The target is the bacteriophage CI repressor protein from Leptospira, possibly a single domain of it.

Target sequence: MEHDNTEIISEEIAERFTYALEYLKKNFGETQNSIASRMKIASSNLSRIANRKIPLTWPMAITFEYVTDVSAEWVFYGKADMFVDKKRGGNFTDDEIRFFTKIKKNAELFKIVKALSMTKSDKYELILNLVLNLNK

Starting minibinder: MSERRDGRLTRRERILIAAANGLAAFERYLEAKESGGSSPEEIREAAFIARRAYRTVMRLLEEEERERQ

Predicted complex (target, then binder):
């Protein structure tokens, strides 16, 4: 009988998967709900995998890679880079450059955006309310 | 009903996080290219993060636009 725990839950896989979920949330604002919706699964499945209640299967890891660019081989085996297209950095499109340049050229906006990137998320509501009130 | 939930982020908060971190990575990319001391891997990493953050912002903005229609 395969009972490894139902039980076939690798601590290392769960750790890498959880790390990936936190990385996506902290760096890109991608929540488990958003990711699960794009994977067309219930969001409880991602939380159960992260909390070691069910194992991550290889088909699920491939779907997760398709949606998030986090390498299934990295999650399962610790091989390769965490992200599948990490080697492609450096060649920005004109639209990407214009997006960041517009923010950077506005010194006040640049300072605000940098301050937000250093602020705990529970402070965002206060900051947003202040900004909205200033625009009235 | 508010979009704010415990342990979850609103779409606008997710856009701000991605934009802020993307901008920080873009800044690191520019500084790394000028420093002469940064490895090609460090430059590629900063560029990757900035570009992925941009794609995340654009996807979230597109989702918001669809929900208005």
């Amino acid at each position: 009988m395969e009972h490894d725990n139902t039980e076939i839950i690798s601590e290392e896989i769960a750790e890498r998967f959880t790390y990936a979920l936190e990385y996506l949330k902290k760096n890109f604002g991608e929540t488990q709900n958003s990711i699960a919706s794009r994977m067309k699964i219930a969001s409880s499945n991602l939380s159960r995998i992260a909390n070691r209640k069910i194992p991550l299967t290889w088909p699920m890891a491939i779907t997760f890679e398709y949606v998030t660019d986090v390498s299934a081989e990295w999650v399962f085996y610790g091989k390769a880079d965490m992200f599948v297209d990490k080697k492609r950095g450096g060649n920005f499109t004109d639209d990407e450059i214009r997006f960041f340049t517009k923010i950077k050229k506005n010194a006040e906006l640049f300072k605000i955006v940098k301050a937000l990137s250093m602020t705990k998320s529970d402070k965002y509501e206060l900051i947003l309310n202040l900004v909205l009130n200033l625009n009235k | 009903m508010s979009e704010r939930r415990d342990g979850r982020l609103t779409r606008r908060e997710r856009i701000l996080i991605a934009a802020a971190n993307g901008l920080a990575a873009f800044e690191r990319y520019l500084e790394a290219k000028e420093s002469g001391g940064s490895s090609p891997e460090e430059i590629r990493e900063a560029a990757f993060i900035a570009r992925r953050a941009y794609r995340t912002v654009m996807r979230l903005l597109e989702e918001e636009e669809r929900e208005r229609q």

Every structure here is a model, and every binding outcome is a prediction drawn from those models, not a measurement.

## Position 52

Problem: What does R52Y, in the binder's second helix, do to predicted affinity?

Solution: It rises, and this mutant becomes the running best. Arg52 forms salt bridges with target Glu30 and Asp69. Tyr52 gives these up, keeps the Phe28 contact and the hydrogen bond to Thr68's backbone, and adds packing against Leu24, Thr68 and Phe83. A ring probably suits this largely hydrophobic patch better than a charge.

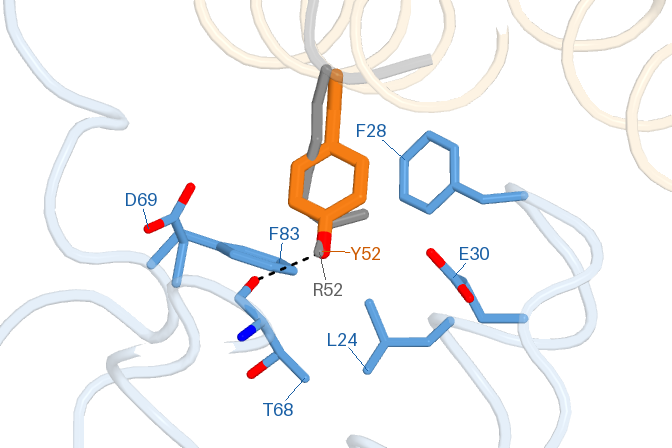
R52Y beside target Leu24, Phe28, Glu30, Thr68, Asp69 and Phe83, with the old side chain gray, the new one orange and target residues blue. The close-ups each come from a single predicted structure, whose polar contacts are dashed; only those that persist from model to model count as bonds in the text.

## Positions 19 and 59

Problem: How does the binder fare with A19I and R59N, one in each helix?

Solution: It ranks lower. Ile19 rests against target Phe99, which alanine only grazes, but Asn59 loses arginine's salt bridge to target Glu30. That loss may outweigh the added packing, though neither swap is tested alone.

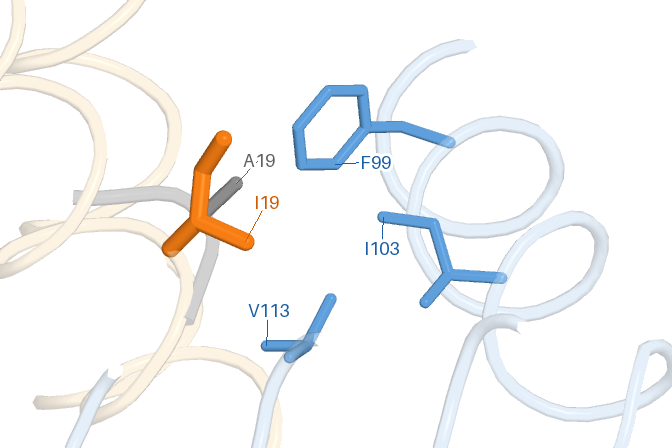
A19I with target Phe99, Ile103 and Val113.

## Position 18

Problem: What follows from A18K in the first helix?

Solution: Predicted affinity falls sharply. Ala18 sits against target Phe28, and the lysine mutant yields no reliable complex. A long, charged side chain probably cannot fit where a methyl group meets the ring.

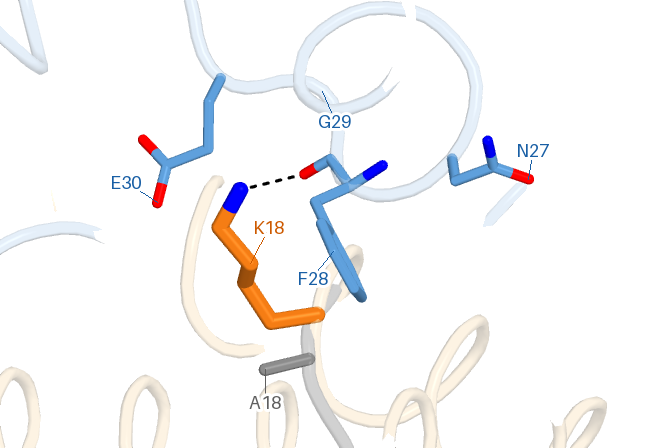
A18K with target Asn27, Phe28, Gly29 and Glu30.

## An acid at 52

Problem: How does Y52E compare with the running best?

Solution: It ranks far lower, and its placement on the target is uncertain. Glutamate removes the ring that lies against target Leu24, Phe28 and Phe83, and its charge would likely be unwelcome near Glu30 and Asp69.

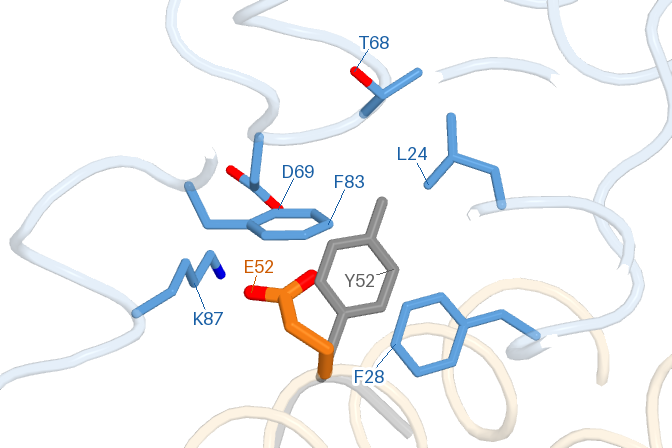
Y52E with target Leu24, Phe28, Thr68, Asp69 and Phe83.

## Position 48

Problem: What is the effect of F48L in the second helix?

Solution: The swap is expected to reduce affinity greatly. Leu48 still meets target Phe83 and adds Asp85, while binder Arg44 gains a salt bridge to target Asp81. These contacts do not explain the drop, although pairing an aromatic ring with Phe83 may matter.

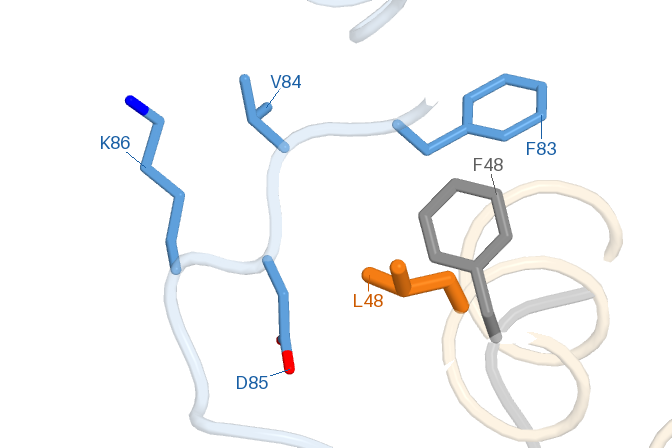
F48L with target Phe83, Val84, Asp85 and Lys86.

## Positions 52 and 56

Problem: What happens when Y52R is paired with T56S, one helical turn away?

Solution: Predicted affinity is lower. Arg52 regains its salt bridges but leaves target Leu24 and Phe83 and sits near the like-charged Arg38. Ser56 hydrogen-bonds to target Phe28's backbone, and binder Arg59 loses its bridge to Glu30. The result fits the earlier preference for tyrosine, though serine's share is unknown.

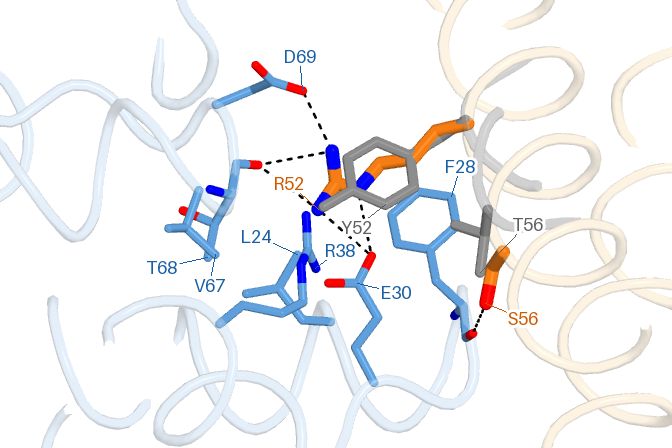
Y52R and T56S with target Leu24, Phe28, Glu30, Arg38, Thr68 and Asp69.

## Positions 5, 22 and 59

Problem: How do R5Y, G22E and R59K perform together?

Solution: They are predicted to diminish binding severely, leaving no dependable complex. In the running best, loop residue Arg5 has no lasting target contact, Gly22 grazes target Phe100, and Arg59 pairs with Glu30. Lysine keeps that positive charge, so a glutamate crowding Phe100 is a plausible but unproven cause.

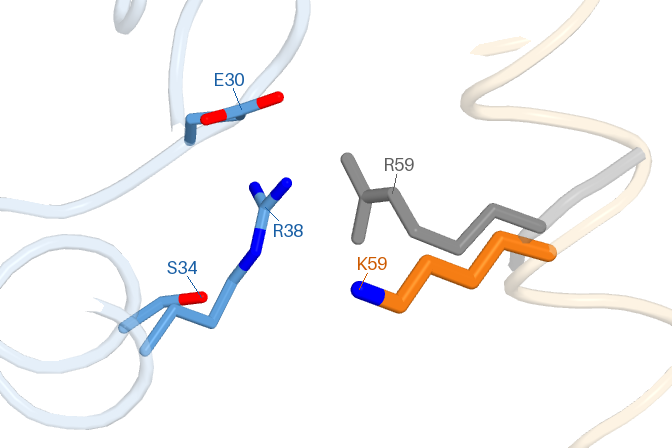
R59K with target Glu30, Ser34 and Arg38.

## Position 9

Problem: What does L9Q do in the binder's opening loop?

Solution: Predicted affinity is essentially unchanged, and the swap is not kept. Leu9 only brushes target Thr31, and Gln9 finds no stable partner. Binder Arg14 gains a hydrogen bond to target Ser34 without evident benefit.

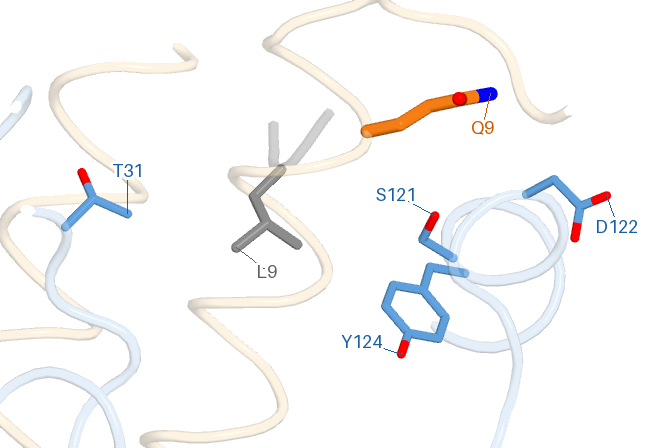
L9Q with target Thr31, Ser121, Asp122 and Tyr124.

## Positions 5, 18 and 54

Problem: Where does a mutant carrying R5L, A18L and Y54M rank?

Solution: It ranks far lower, with no trustworthy binding arrangement. Arg5 has no steady contact to lose, but Leu18 adds bulk beside target Phe28, and Met54 removes a ring that spans Asp95, Glu96, Phe99 and Phe100. Crowding at 18 would agree with A18K, but the swaps cannot be separated.

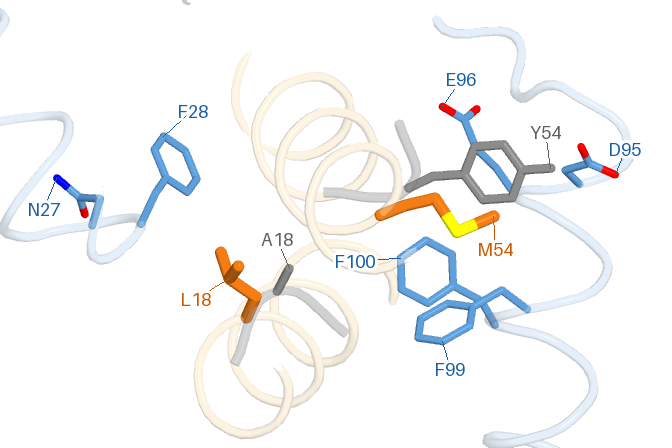
Y54M and A18L with target Asn27, Phe28, Asp95, Glu96, Phe99 and Phe100.

## Positions 14, 27 and 52

Problem: What comes of combining R14V, E27D and Y52S?

Solution: Predicted affinity falls steeply, and the model settles on no clear complex. All the new side chains are shorter: Arg14 had rested on target Thr31, Glu27 had skimmed Lys104 and Phe110, and Tyr52 had covered the hydrophobic patch. Losing tyrosine is a likely contributor.

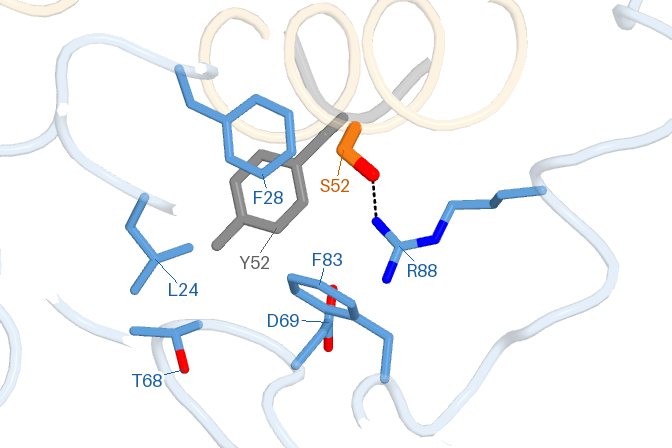
Y52S with target Leu24, Phe28, Thr68, Asp69 and Phe83.

## Positions 6, 20 and 52

Problem: How does the binder respond to D6A, A20L and Y52W?

Solution: Predicted affinity is much lower, and the docking is unreliable. Asp6 has no persistent contact at this stage. Leucine may be too large where Ala20 meets target Val113, or tryptophan too broad for tyrosine's site; this mutant cannot tell which.

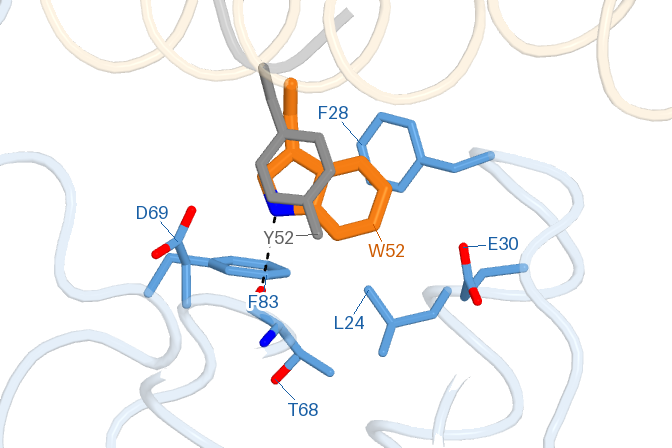
Y52W with target Leu24, Phe28, Glu30, Thr68, Asp69 and Phe83.

## Position 50

Problem: What does A50E do midway along the second helix?

Solution: It is predicted to diminish binding greatly. Ala50 nestles against target Phe92 and Phe100, and no convincing complex emerges with glutamate. Forcing a larger, charged group against those rings is the probable cost.

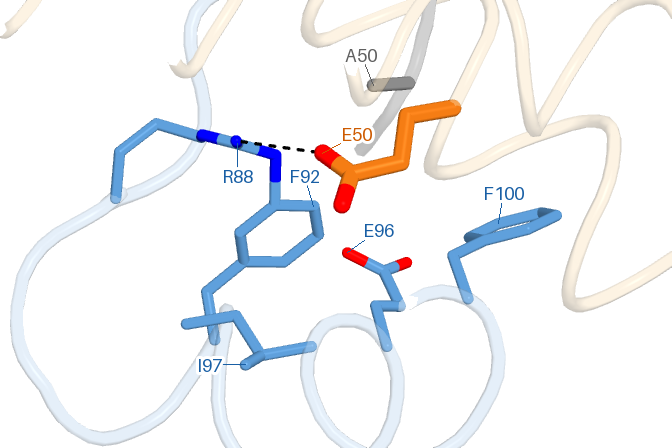
A50E with target Phe92, Glu96, Ile97 and Phe100.

## Position 45

Problem: How does E45F, early in the second helix, compare?

Solution: It ranks far lower and has no well-defined position on the target. Glu45 makes only glancing contact with target Tyr23, so the contacts offer little explanation.

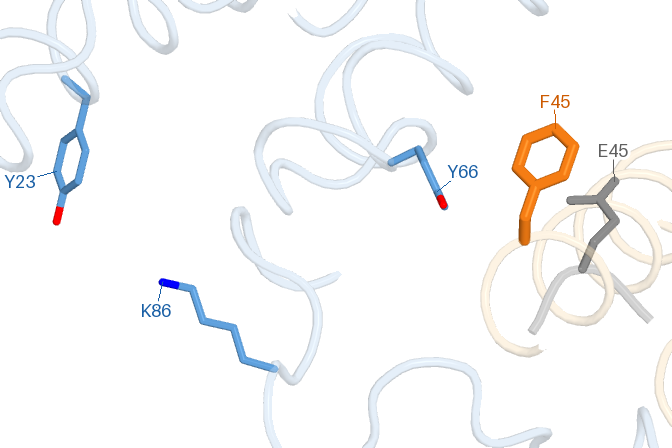
E45F with target Tyr23, Tyr66 and Lys86.

## Positions 13 and 26

Problem: What do E13Q and F26Y, both in the first helix, achieve?

Solution: Predicted affinity is higher, and both swaps join the running best. Tyr26 keeps phenylalanine's contacts with target Phe92 and Phe100. Gln13 loses glutamate's contact with Leu128, while binder Ile17 gains one with target Phe28. Removing a negative charge near target Glu125 might help, but the contacts give no clear reason, and neither swap is isolated.

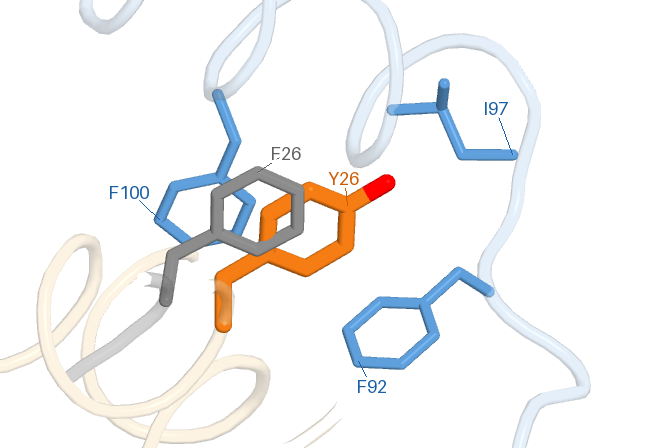
F26Y with target Phe92, Ile97 and Phe100.

## Positions 12 and 54

Problem: What is the outcome of R12Y with Y54V?

Solution: The pair is expected to reduce affinity. Tyr12 touches target Leu132 but forfeits arginine's salt bridge to Glu125 and hydrogen bond to Asn129. The smaller Val54 retains target Glu96, Phe99 and Phe100 but not Asp95, and binder Arg51 shifts its salt bridge from Glu96 to Asp85. Either swap could be responsible.

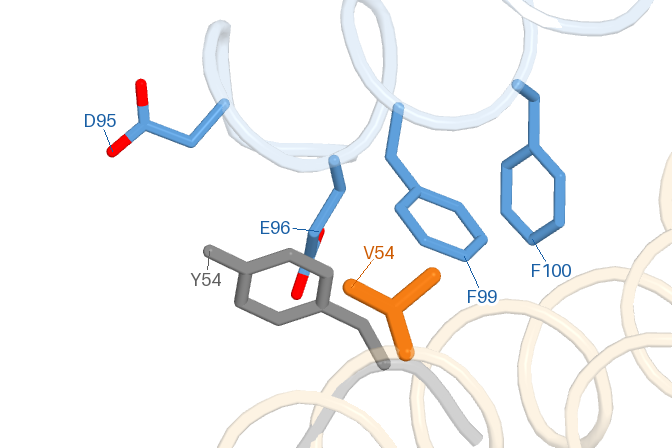
Y54V with target Asp95, Glu96, Phe99 and Phe100.

## Position 57

Problem: How does V57M, in the second helix, affect predicted affinity?

Solution: It falls. Both residues touch target Phe99, but with methionine, binder Leu23, Tyr54 and Met58 lose their contacts with Phe100, Asp95 and Phe99, respectively. Despite gains elsewhere, the longer side chain seems to unsettle its neighbors.

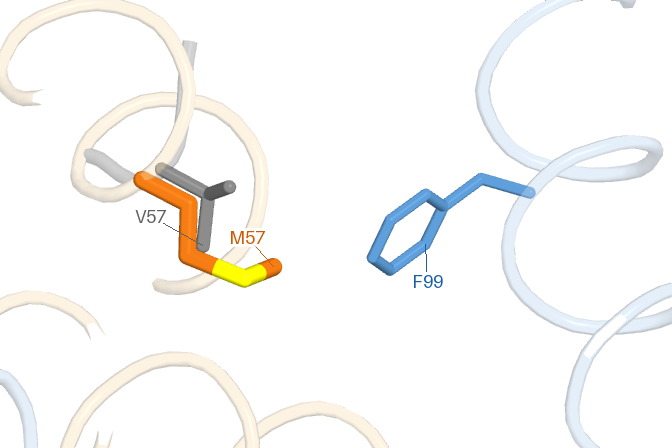
V57M with target Phe99.

## Positions 8, 44 and 47

Problem: What results from R8G, R44E and A47F together?

Solution: They are predicted to boost binding, and all enter the running best. Ala47 meets only target Phe92, whereas Phe47 also lies along the loop residues Gly89, Gly90 and Asn91. Arg8 and Arg44 had no steady partners; Gly8 now grazes target Glu125, and Glu44 rests against the oppositely charged Lys87. Binder Arg51 trades its Phe92 contact for a hydrogen bond to Asn91's backbone. The ring's wider coverage is a plausible cause, but the credit cannot be divided.

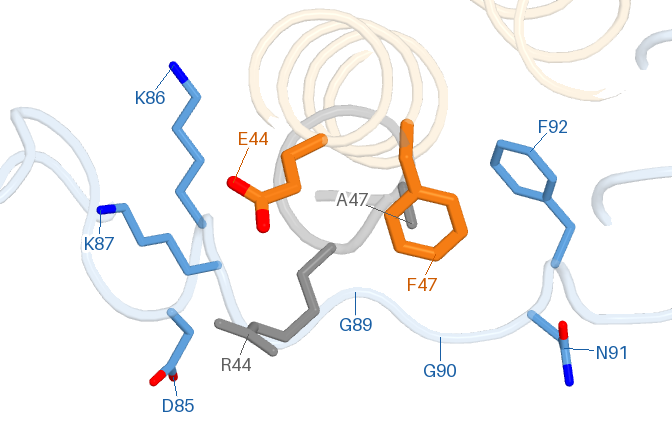
A47F and R44E with target Asp85, Lys86, Lys87, Gly89, Gly90, Asn91 and Phe92.

## What the predictions favor

The overall best carries R8G, E13Q, F26Y, R44E, A47F and R52Y. It ranks far higher than the start, with a confidently modeled interface.

Final minibinder: MSERRDGGLTRRQRILIAAANGLAAYERYLEAKESGGSSPEEIEEAFFIARYAYRTVMRLLEEEERERQ

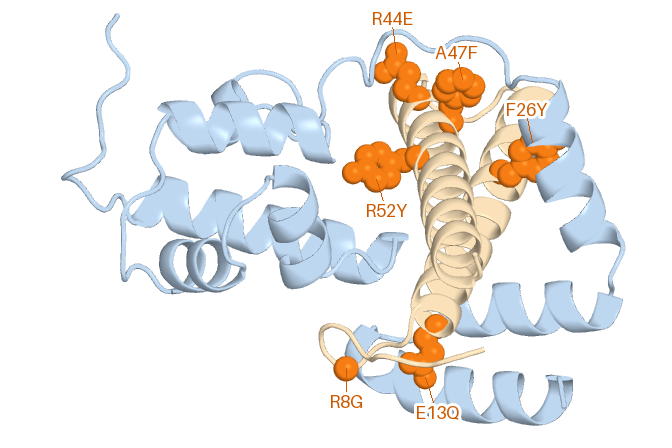
The final complex, with the target pale blue, the binder pale orange and the side chains that differ from the start as orange spheres.

The predictions favor close hydrophobic packing around the target's phenylalanines. Near target Phe28 and Phe83, they prefer tyrosine at binder position 52, phenylalanine at 48 and a small alanine at 18. Against target Phe92, Phe99 and Phe100, the best design keeps Ala50 and Val57 compact and places rings at 26, 47 and 54, although those rings are only varied alongside other swaps.

Binder Ile17 and Leu23 extend the hydrophobic surface, and salt bridges join binder Glu27, Arg51 and Arg59 to target Lys104, Glu96 and Glu30; their individual worth is untested. Loop position 9 tolerates glutamine.

The models argue against long, charged side chains at 18 or 50, a charge at 52, leucine at 48, methionine at 57 and phenylalanine at 45.